User: An aspartate on a target loop meets tyrosine, phenylalanine and alanine side chains from this nanobody. How do binder mutations fare around it and across the site?

The target is a Thermococcus glycerophosphoryl diester phosphodiesterase: MILGHRGVKGPLENTLPAFERAIKHCDGIEFDVRITADGRLVTVHDGAFQAEGGEYSVKSLTYRELLRLHPMGKLIPTVERVLKLRPGLINADLKDIEALIPLLDLLERKKMLERVVISTDVWEWVPIILRECPDCRVGFSITNAMGLFRSLRAGVYSIHVPLDLVGYIGFGGLVALLNLYRKNREVWFWNYKMNEIEIVPKVIGLANAVISDDPLRLKRFIFS

The starting nanobody, my first reference, is: EVQLVESGGGLVQPGGSLRLSCAASGYAVSDLLVGWYRQAPGKGREFVAAIHYSGTTRYADSVKGRFTISRDNSKNTVYLQMNSLRAEDTAVYYCAAYDLDTDDDDYWGQGTQVTVSS

A model of the two together, with the target as the first chain:
């Protein structure tokens, strides 16, 4: 399966146009979830940003203030608007624990909980998500060395593995690690800076999904 | 269409209490994100408190511990209990709602005046 990383990584990431294109041409989308001061669920990766007047925190702004101040401006959707696009597979990457309960309620009301993997790179959040939603599919994202160590014993649905690990442990090391995970968990790929076109074809048989920075390009390269 | 009617404003001494009401019609408050905002003379509108359709609540730092937002689904009404009022709480208080199922603009009430003065 191929999911669009923030729909597509780049100038339009985490926006409705990026999600629409990934939904129409790929198996699903990944997006980052945060919550505003007035309780709106939004797709924004970074919790803070620079704008006129200095540094702002997404959590400290209302949705209207966020749209006015953020460099992405009016392109920042609510999660409700993203779900209206009727995505197939969804990876909701939880960036703010306070977004969890509103997100779960929204997914239940829209009857979309079975389409979603809720992921985090914060180890302590895994048991919190499972307590609030025992039936949820939870993913753990490896973003540092401690996360790599903890992933070996994570009681989760999926492990989200950065392909950038090839630079640290080599191709053989990556293959060994992926075979270890896939014994009892789904393996989902993503990357920071790796050329996914070069790596994914070599390891795609070891993964259940790819969270791709350019899902249309990757899909065309792999399947045609 | 959602209609919102605020009530419960008035004149109160510092340290006093008021309870604001936001009565909704045209939609169930259990399906709305409802917030309270305030605007003092010569200032911009600022966020006060919100109650999400999940029941979770959020507050501005300036009112935490003094104000409580709540919802009564049987009366289709959201409340703002304001305790330990200060002169700086003087403003017009607006109720606003966002509908879960639409992309429409926020719905706003006409506002209710709260004046904290000795």
């Amino acid at each position: 399966m191929i999911l669009g990383h923030r729909g597509v990584k780049g100038p339009l990431e985490n926006t409705l146009p990026a999600f629409e294109r990934a939904i129409k041409h790929c198996d699903g989308i990944e997006f980052d979830v945060r919550i505003t001061a007035d309780g709106r669920l939004v797709t924004v990766h970074d919790g803070a940003f620079q704008a006129e007047g200095g540094e702002y925190s997404v959590k400290s702004l209302t949705y209207r203030e966020l749209l006015r101040l953020h460099p992405m401006g009016k392109l920042i959707p609510t999660v409700e608007r993203v779900l209206k696009l009727r995505p197939g597979l969804i990876n909701a990457d939880l960036k703010d624990i306070e977004a969890l309960i509103p997100l779960l309620d929204l997914l239940e009301r829209k009857k979309m909980l079975e389409r979603v993997v809720i992921s985090t790179d914060v180890w302590e959040w895994v048991p919190i998500i499972l307590r609030e939603c025992p039936d949820c599919r939870v993913g753990f994202s490896i973003t540092n060395a401690m996360g790599l160590f903890r992933s070996l014993r994570a009681g989760v649905y999926s492990i989200h593995v950065p392909l950038d690990l090839v630079g640290y442990i080599g191709f053989g090391g990556l293959v060994a690690l992926l075979n270890l995970y896939r014994k009892n968990r789904e393996v989902w790929f993503w990357n920071y800076k790796m050329n996914e076109i070069e790596i994914v074809p070599k390891v795609i048989g070891l993964a259940n999904a790819v969270i791709s920075d350019d899902p249309l390009r990757l899909k065309r390269f792999i399947f045609s | 269409e959602v209609q919102l009617v605020e009530s419960g404003g008035g004149l109160v001494q510092p340290g006093g209490s008021l309870r604001l009401s936001c009565a909704a019609s045209g939609y169930a408050v259990s399906d709305l994100l409802v917030g309270w905002y305030r605007q003092a003379p010569g200032k911009g509108r600022e966020f006060v408190a919100a109650i999400h359709y999940s029941g979770t609540t959020r507050y501005a730092d300036s009112v935490k511990g003094r104000f409580t937002i709540s919802r009564d689904n049987s009366k289709n009404t959201v409340y703002l209990q304001m305790n330990s009022l200060r002169a700086e709480d003087t403003a017009v208080y607006y109720c606003a709602a966002y509908d879960l199922d639409t992309d429409d603009d926020d719905y706003w009430g006409q506002g209710t005046q709260v004046t904290v003065s000795s």

Advisor: That aspartate is target Asp38, numbering each chain sequentially rather than by an antibody scheme. All structures and outcomes here are computed, and none has been measured.

User: The first round changes binder Leu100 to Ala, in CDR3. The leucine rests against target Leu106 and Arg109. Is binding gained or reduced?

Advisor: Reduced, in the prediction. Alanine touches target Glu80 instead, and is probably too short to cover that helical surface.

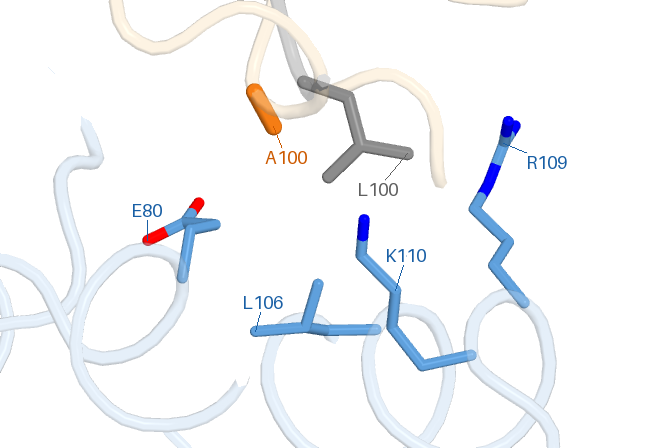
Leu100 to Ala near target Glu80, Leu106, Arg109 and Lys110, with the old side chain gray, the new one orange and target residues blue. The close-ups each come from a single predicted structure, whose polar contacts are dashed; the discussion ignores those that don't recur across predictions.

User: Binder Ser54, in CDR2, lies against target Ile101 and Asp105. Should Ser54 to Arg bind worse than the reference?

Advisor: Yes, it is predicted to be worse, with no reliable placement. Arginine could in principle pair with Asp105, but this spot may suit only a small, neutral residue.

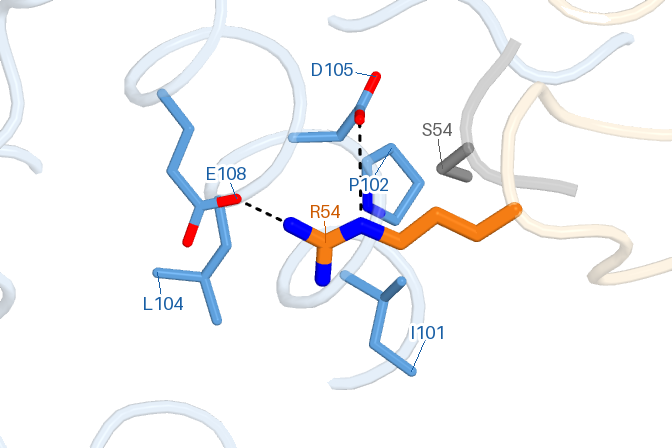
Ser54 to Arg near target Ile101, Pro102 and Asp105.

User: Binder Leu33, in CDR1, sits on target Gly39 and Arg40. Is binding diminished by Leu33 to Ile?

Advisor: No, predicted binding is enhanced, and this becomes the reference. Isoleucine only grazes target Asp38, Gly39 and Arg40, so contacts don't explain the gain. Its branching near the backbone may suit the local fold.

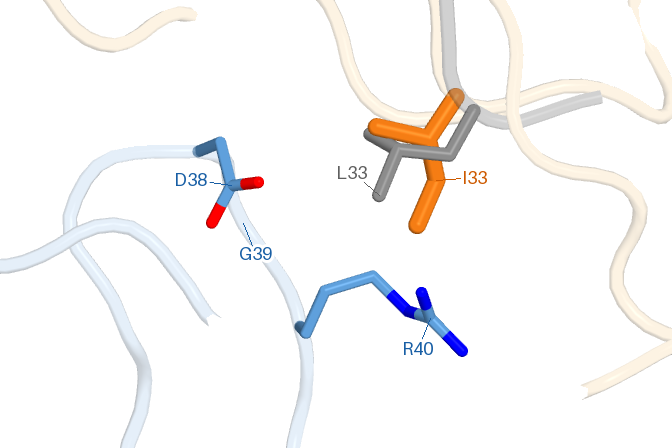
Leu33 to Ile near target Asp38, Gly39 and Arg40.

User: Binder His52, in CDR2, leans on target Pro102. After His52 to Leu, does binding go down?

Advisor: Yes, it goes down in the model. Leucine keeps Pro102 and adds target Gly39, but binder Thr56 loses target Ile101. Perhaps the compact, flat histidine seats the loop better.

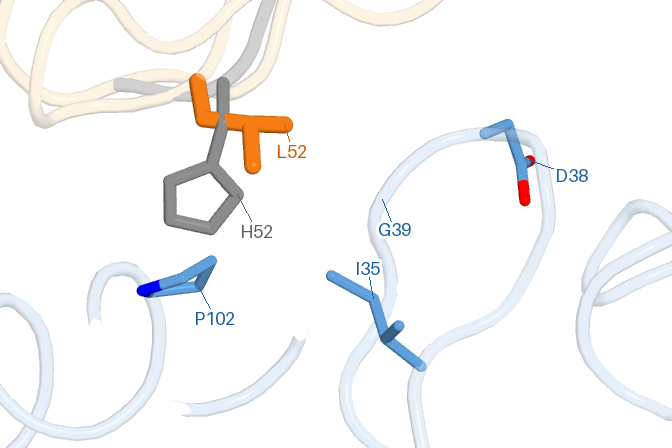
His52 to Leu near target Gly39 and Pro102.

User: What about binder Ile33 to Tyr, where isoleucine skims target Asp38 through Arg40? Is binding gained or reduced?

Advisor: Greatly reduced, by prediction, and the binder's position becomes uncertain. A space that takes leucine or isoleucine may be too tight for an aromatic ring.

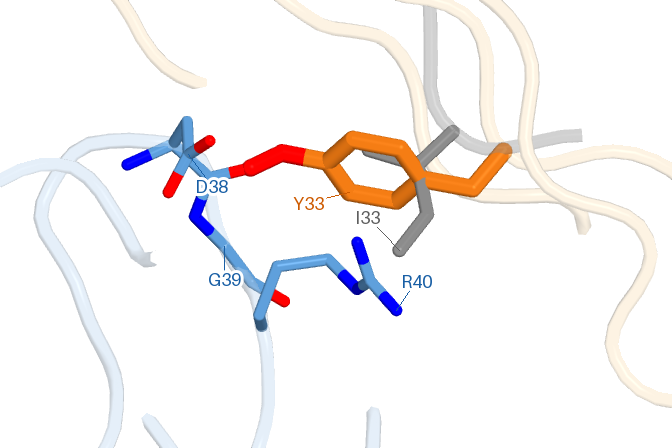
Ile33 to Tyr near target Asp38, Gly39 and Arg40.

User: Binder Arg58, in CDR2, contacts target Ile35 and Ala37, hydrogen-bonds to the backbone of Thr36 and Ala37, and forms a salt bridge with Glu98. Should Arg58 to Lys bind worse?

Advisor: Yes, it is expected to be far worse. Lysine keeps the salt bridge and Ala37 contact but loses Ile35 and the backbone bonds, while binder Thr56 leaves target Ile101. Charge alone seems insufficient: arginine's broad guanidinium group can bond in several directions at once.

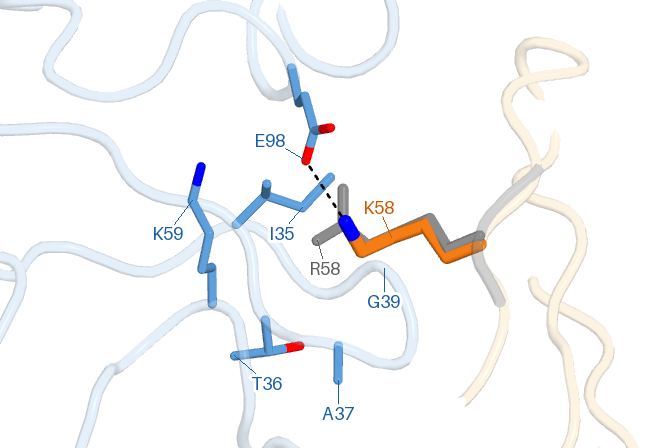
Arg58 to Lys near target Ile35, Thr36, Ala37 and Glu98.

User: Binder Ala50, in CDR2, nestles against target Asp38. Is binding diminished by Ala50 to His?

Advisor: Yes, the modelled binding is sharply diminished, and no dependable arrangement emerges. The ring probably crowds the space Asp38 occupies.

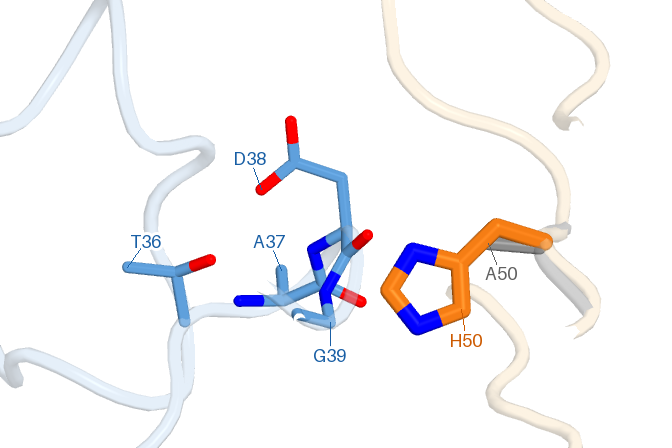
Ala50 to His, overlaid on the earlier design's pose, near target Ala37, Asp38 and Gly39.

User: Back at binder His52, on target Pro102, does binding go down after His52 to Trp?

Advisor: Yes, it falls steeply in the prediction, leaving the docking unclear. Tryptophan is flat like histidine, but likely too large here.

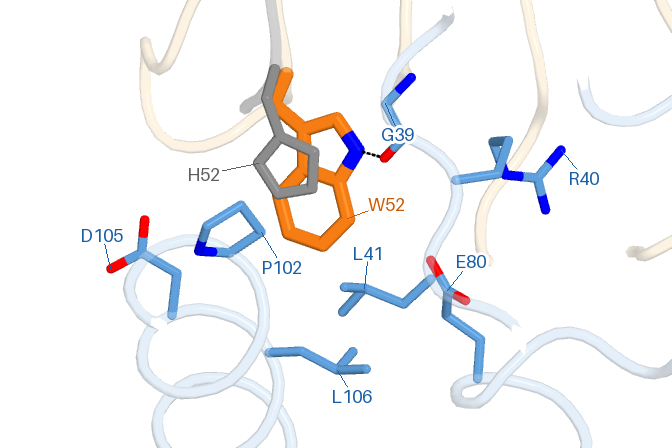
His52 to Trp near target Gly39, Arg40 and Pro102.

User: Binder Asp99, in CDR3, has no consistent target contact. Is binding gained or reduced with Asp99 to Asn?

Advisor: Gained, as computed, so the reference now carries Ile33 and Asn99. Asparagine makes no lasting contact either, leaving the cause open. Removing a charge from this acidic loop might ease repulsion within it.

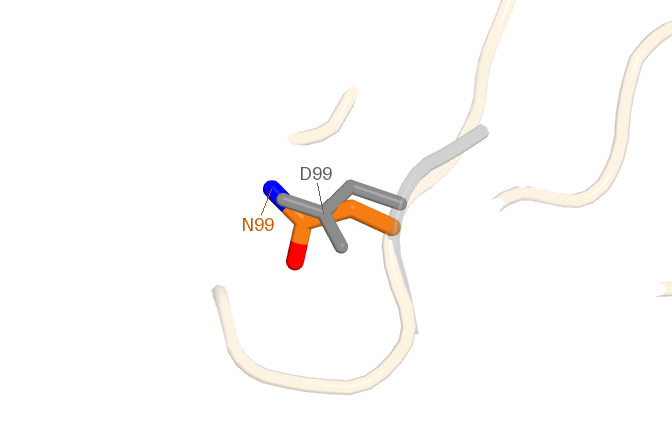
Asp99 to Asn, with no target residue close enough to draw.

User: Binder Ser54 now touches target Asp105. Should Ser54 to Asp bind worse than the reference?

Advisor: Yes, far worse by prediction, with no trustworthy binding geometry. The carboxylates would probably repel, though arginine's earlier setback suggests size matters too.

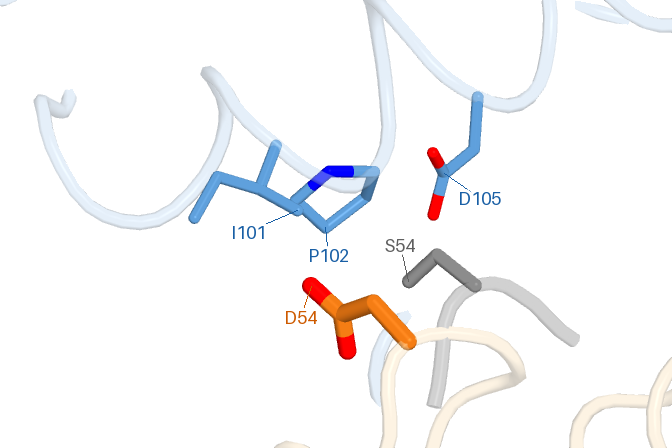
Ser54 to Asp near target Ile101, Pro102 and Asp105.

User: Is binding diminished by binder His52 to Tyr, again replacing the ring that rests on target Pro102?

Advisor: Yes, heavily diminished in the model, which cannot place the binder with confidence. Together with leucine and tryptophan, this suggests a close fit for histidine's size and shape.

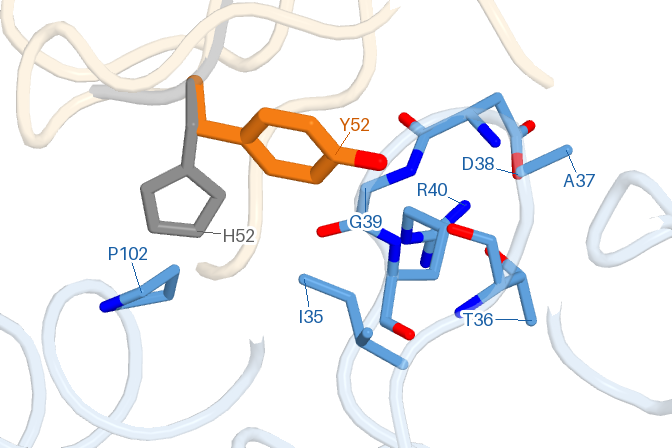
His52 to Tyr, overlaid on the earlier design's pose, near target Asp38, Gly39 and Pro102.

User: In the current reference, binder Leu100 only brushes target Glu80, Lys84, Arg109 and Lys110. After Leu100 to Tyr, does binding go down?

Advisor: No, predicted binding goes up, and Tyr100 joins the reference. It lies against Arg109 and Lys110, and binder Thr102 gains a backbone hydrogen bond to Lys84. Binder Arg58 loses its packing on target Ala37, and binder Asp103 its salt bridge to Lys84. The gain plausibly comes from an aromatic face suiting long, positively charged side chains.

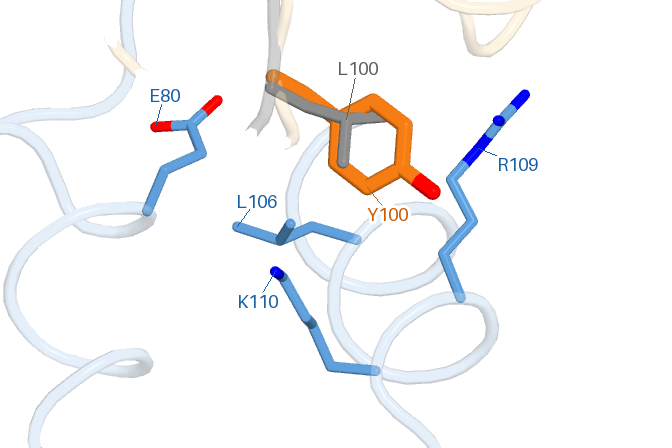
Leu100 to Tyr near target Glu80, Leu106, Arg109 and Lys110.

User: Binder Arg58 still holds target Ile35, Glu98 and the backbone of Thr36 and Ala37. Is binding gained or reduced with Arg58 to Pro?

Advisor: Much reduced, in the prediction. Proline has only glancing contact with target Ala37, Asp38 and Gly39. Binder Ala50 loses Asp38, although binder Tyr100 picks up target Glu80. As with lysine, the missing hydrogen bonds are a likely cause, and proline may also distort the backbone.

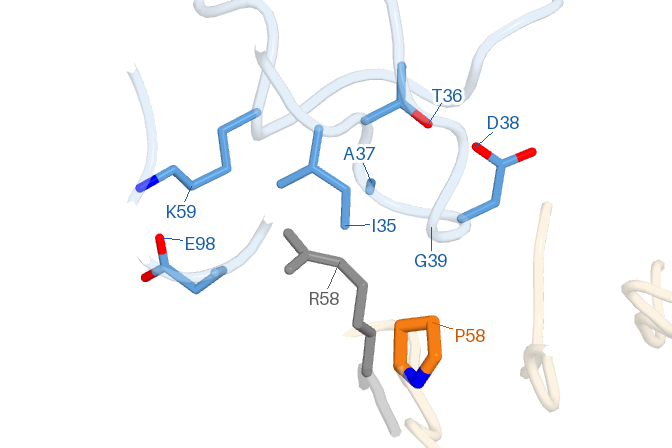
Arg58 to Pro near target Thr36, Ala37, Asp38 and Glu98.

User: Binder Tyr100 covers target Arg109 and Lys110. Should Tyr100 to Ala bind worse?

Advisor: Yes, it is expected to bind worse than the reference. Alanine again touches only target Glu80, apparently unable to reach the basic pair.

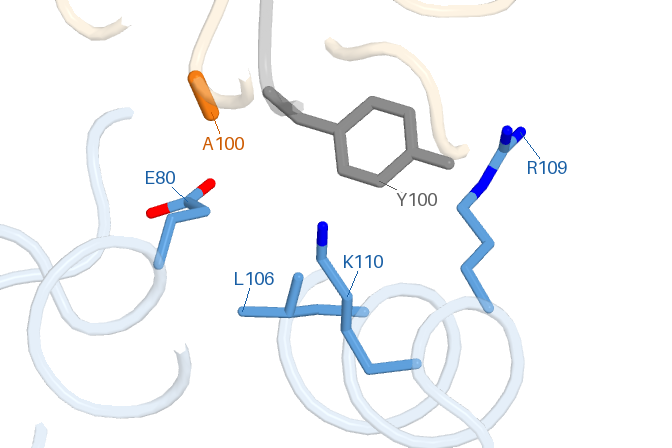
Tyr100 to Ala near target Glu80, Arg109 and Lys110.

User: Is binding diminished by binder Tyr100 to Gln, replacing that same ring on target Arg109 and Lys110?

Advisor: Yes, predicted binding is strongly diminished. Glutamine settles against target Glu80, and binder Thr102 loses its bond to target Lys84, though binder Arg58 regains packing on target Ala37. A flexible polar chain seems a poor substitute for the ring, but the contacts don't fully explain so large a drop.

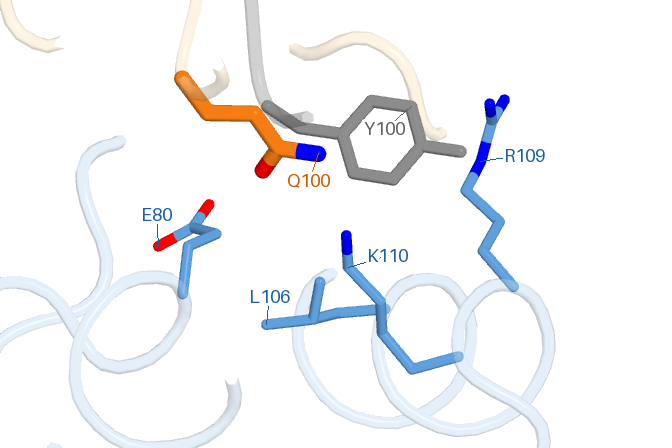
Tyr100 to Gln near target Glu80, Arg109 and Lys110.

User: Which design comes out best?

Advisor: The one combining Leu33 to Ile, Asp99 to Asn and Leu100 to Tyr. It is predicted to bind far better than the start, with a confidently modelled interface.

Its sequence is: EVQLVESGGGLVQPGGSLRLSCAASGYAVSDLIVGWYRQAPGKGREFVAAIHYSGTTRYADSVKGRFTISRDNSKNTVYLQMNSLRAEDTAVYYCAAYNYDTDDDDYWGQGTQVTVSS

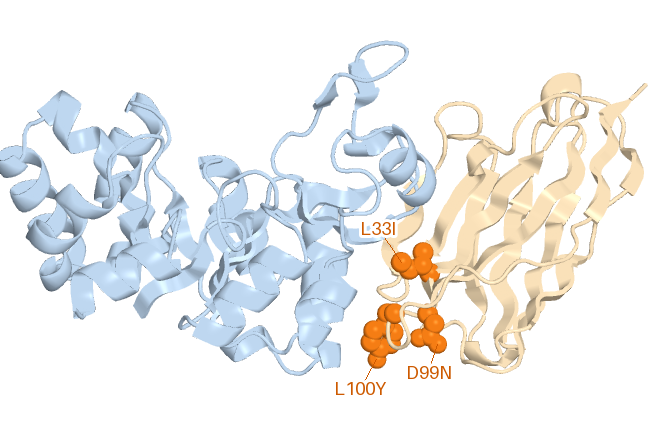
The whole final complex, with the target pale blue, the binder pale orange and side chains that differ from the start as orange spheres.

User: What does this target want from a binder?

Advisor: The predictions favor arginine at binder position 58, bonding to the target's Thr36 and Ala37 backbone and to Glu98, and tyrosine at 100, against target Arg109 and Lys110. They also favor a snug CDR2, with Ala50 on target Asp38, His52 on Pro102, and small, neutral Ser54 by Ile101 and Asp105. Binder Ile33 and Asn99 appear to help indirectly.

Other contacts go untested by mutation. Binder Tyr37 and Phe47 meet target Asp38, binder Tyr53 hydrogen-bonds to target Glu80, and binder Asp31, Asp101, Asp103 and Asp106 pair with target Arg109, Lys110, Arg81 and Arg40, respectively.

On the binder, the predictions argue against bulky rings at 33 and 50, leucine or larger rings at 52, either charge at 54, lysine or proline at 58, and alanine or glutamine at 100.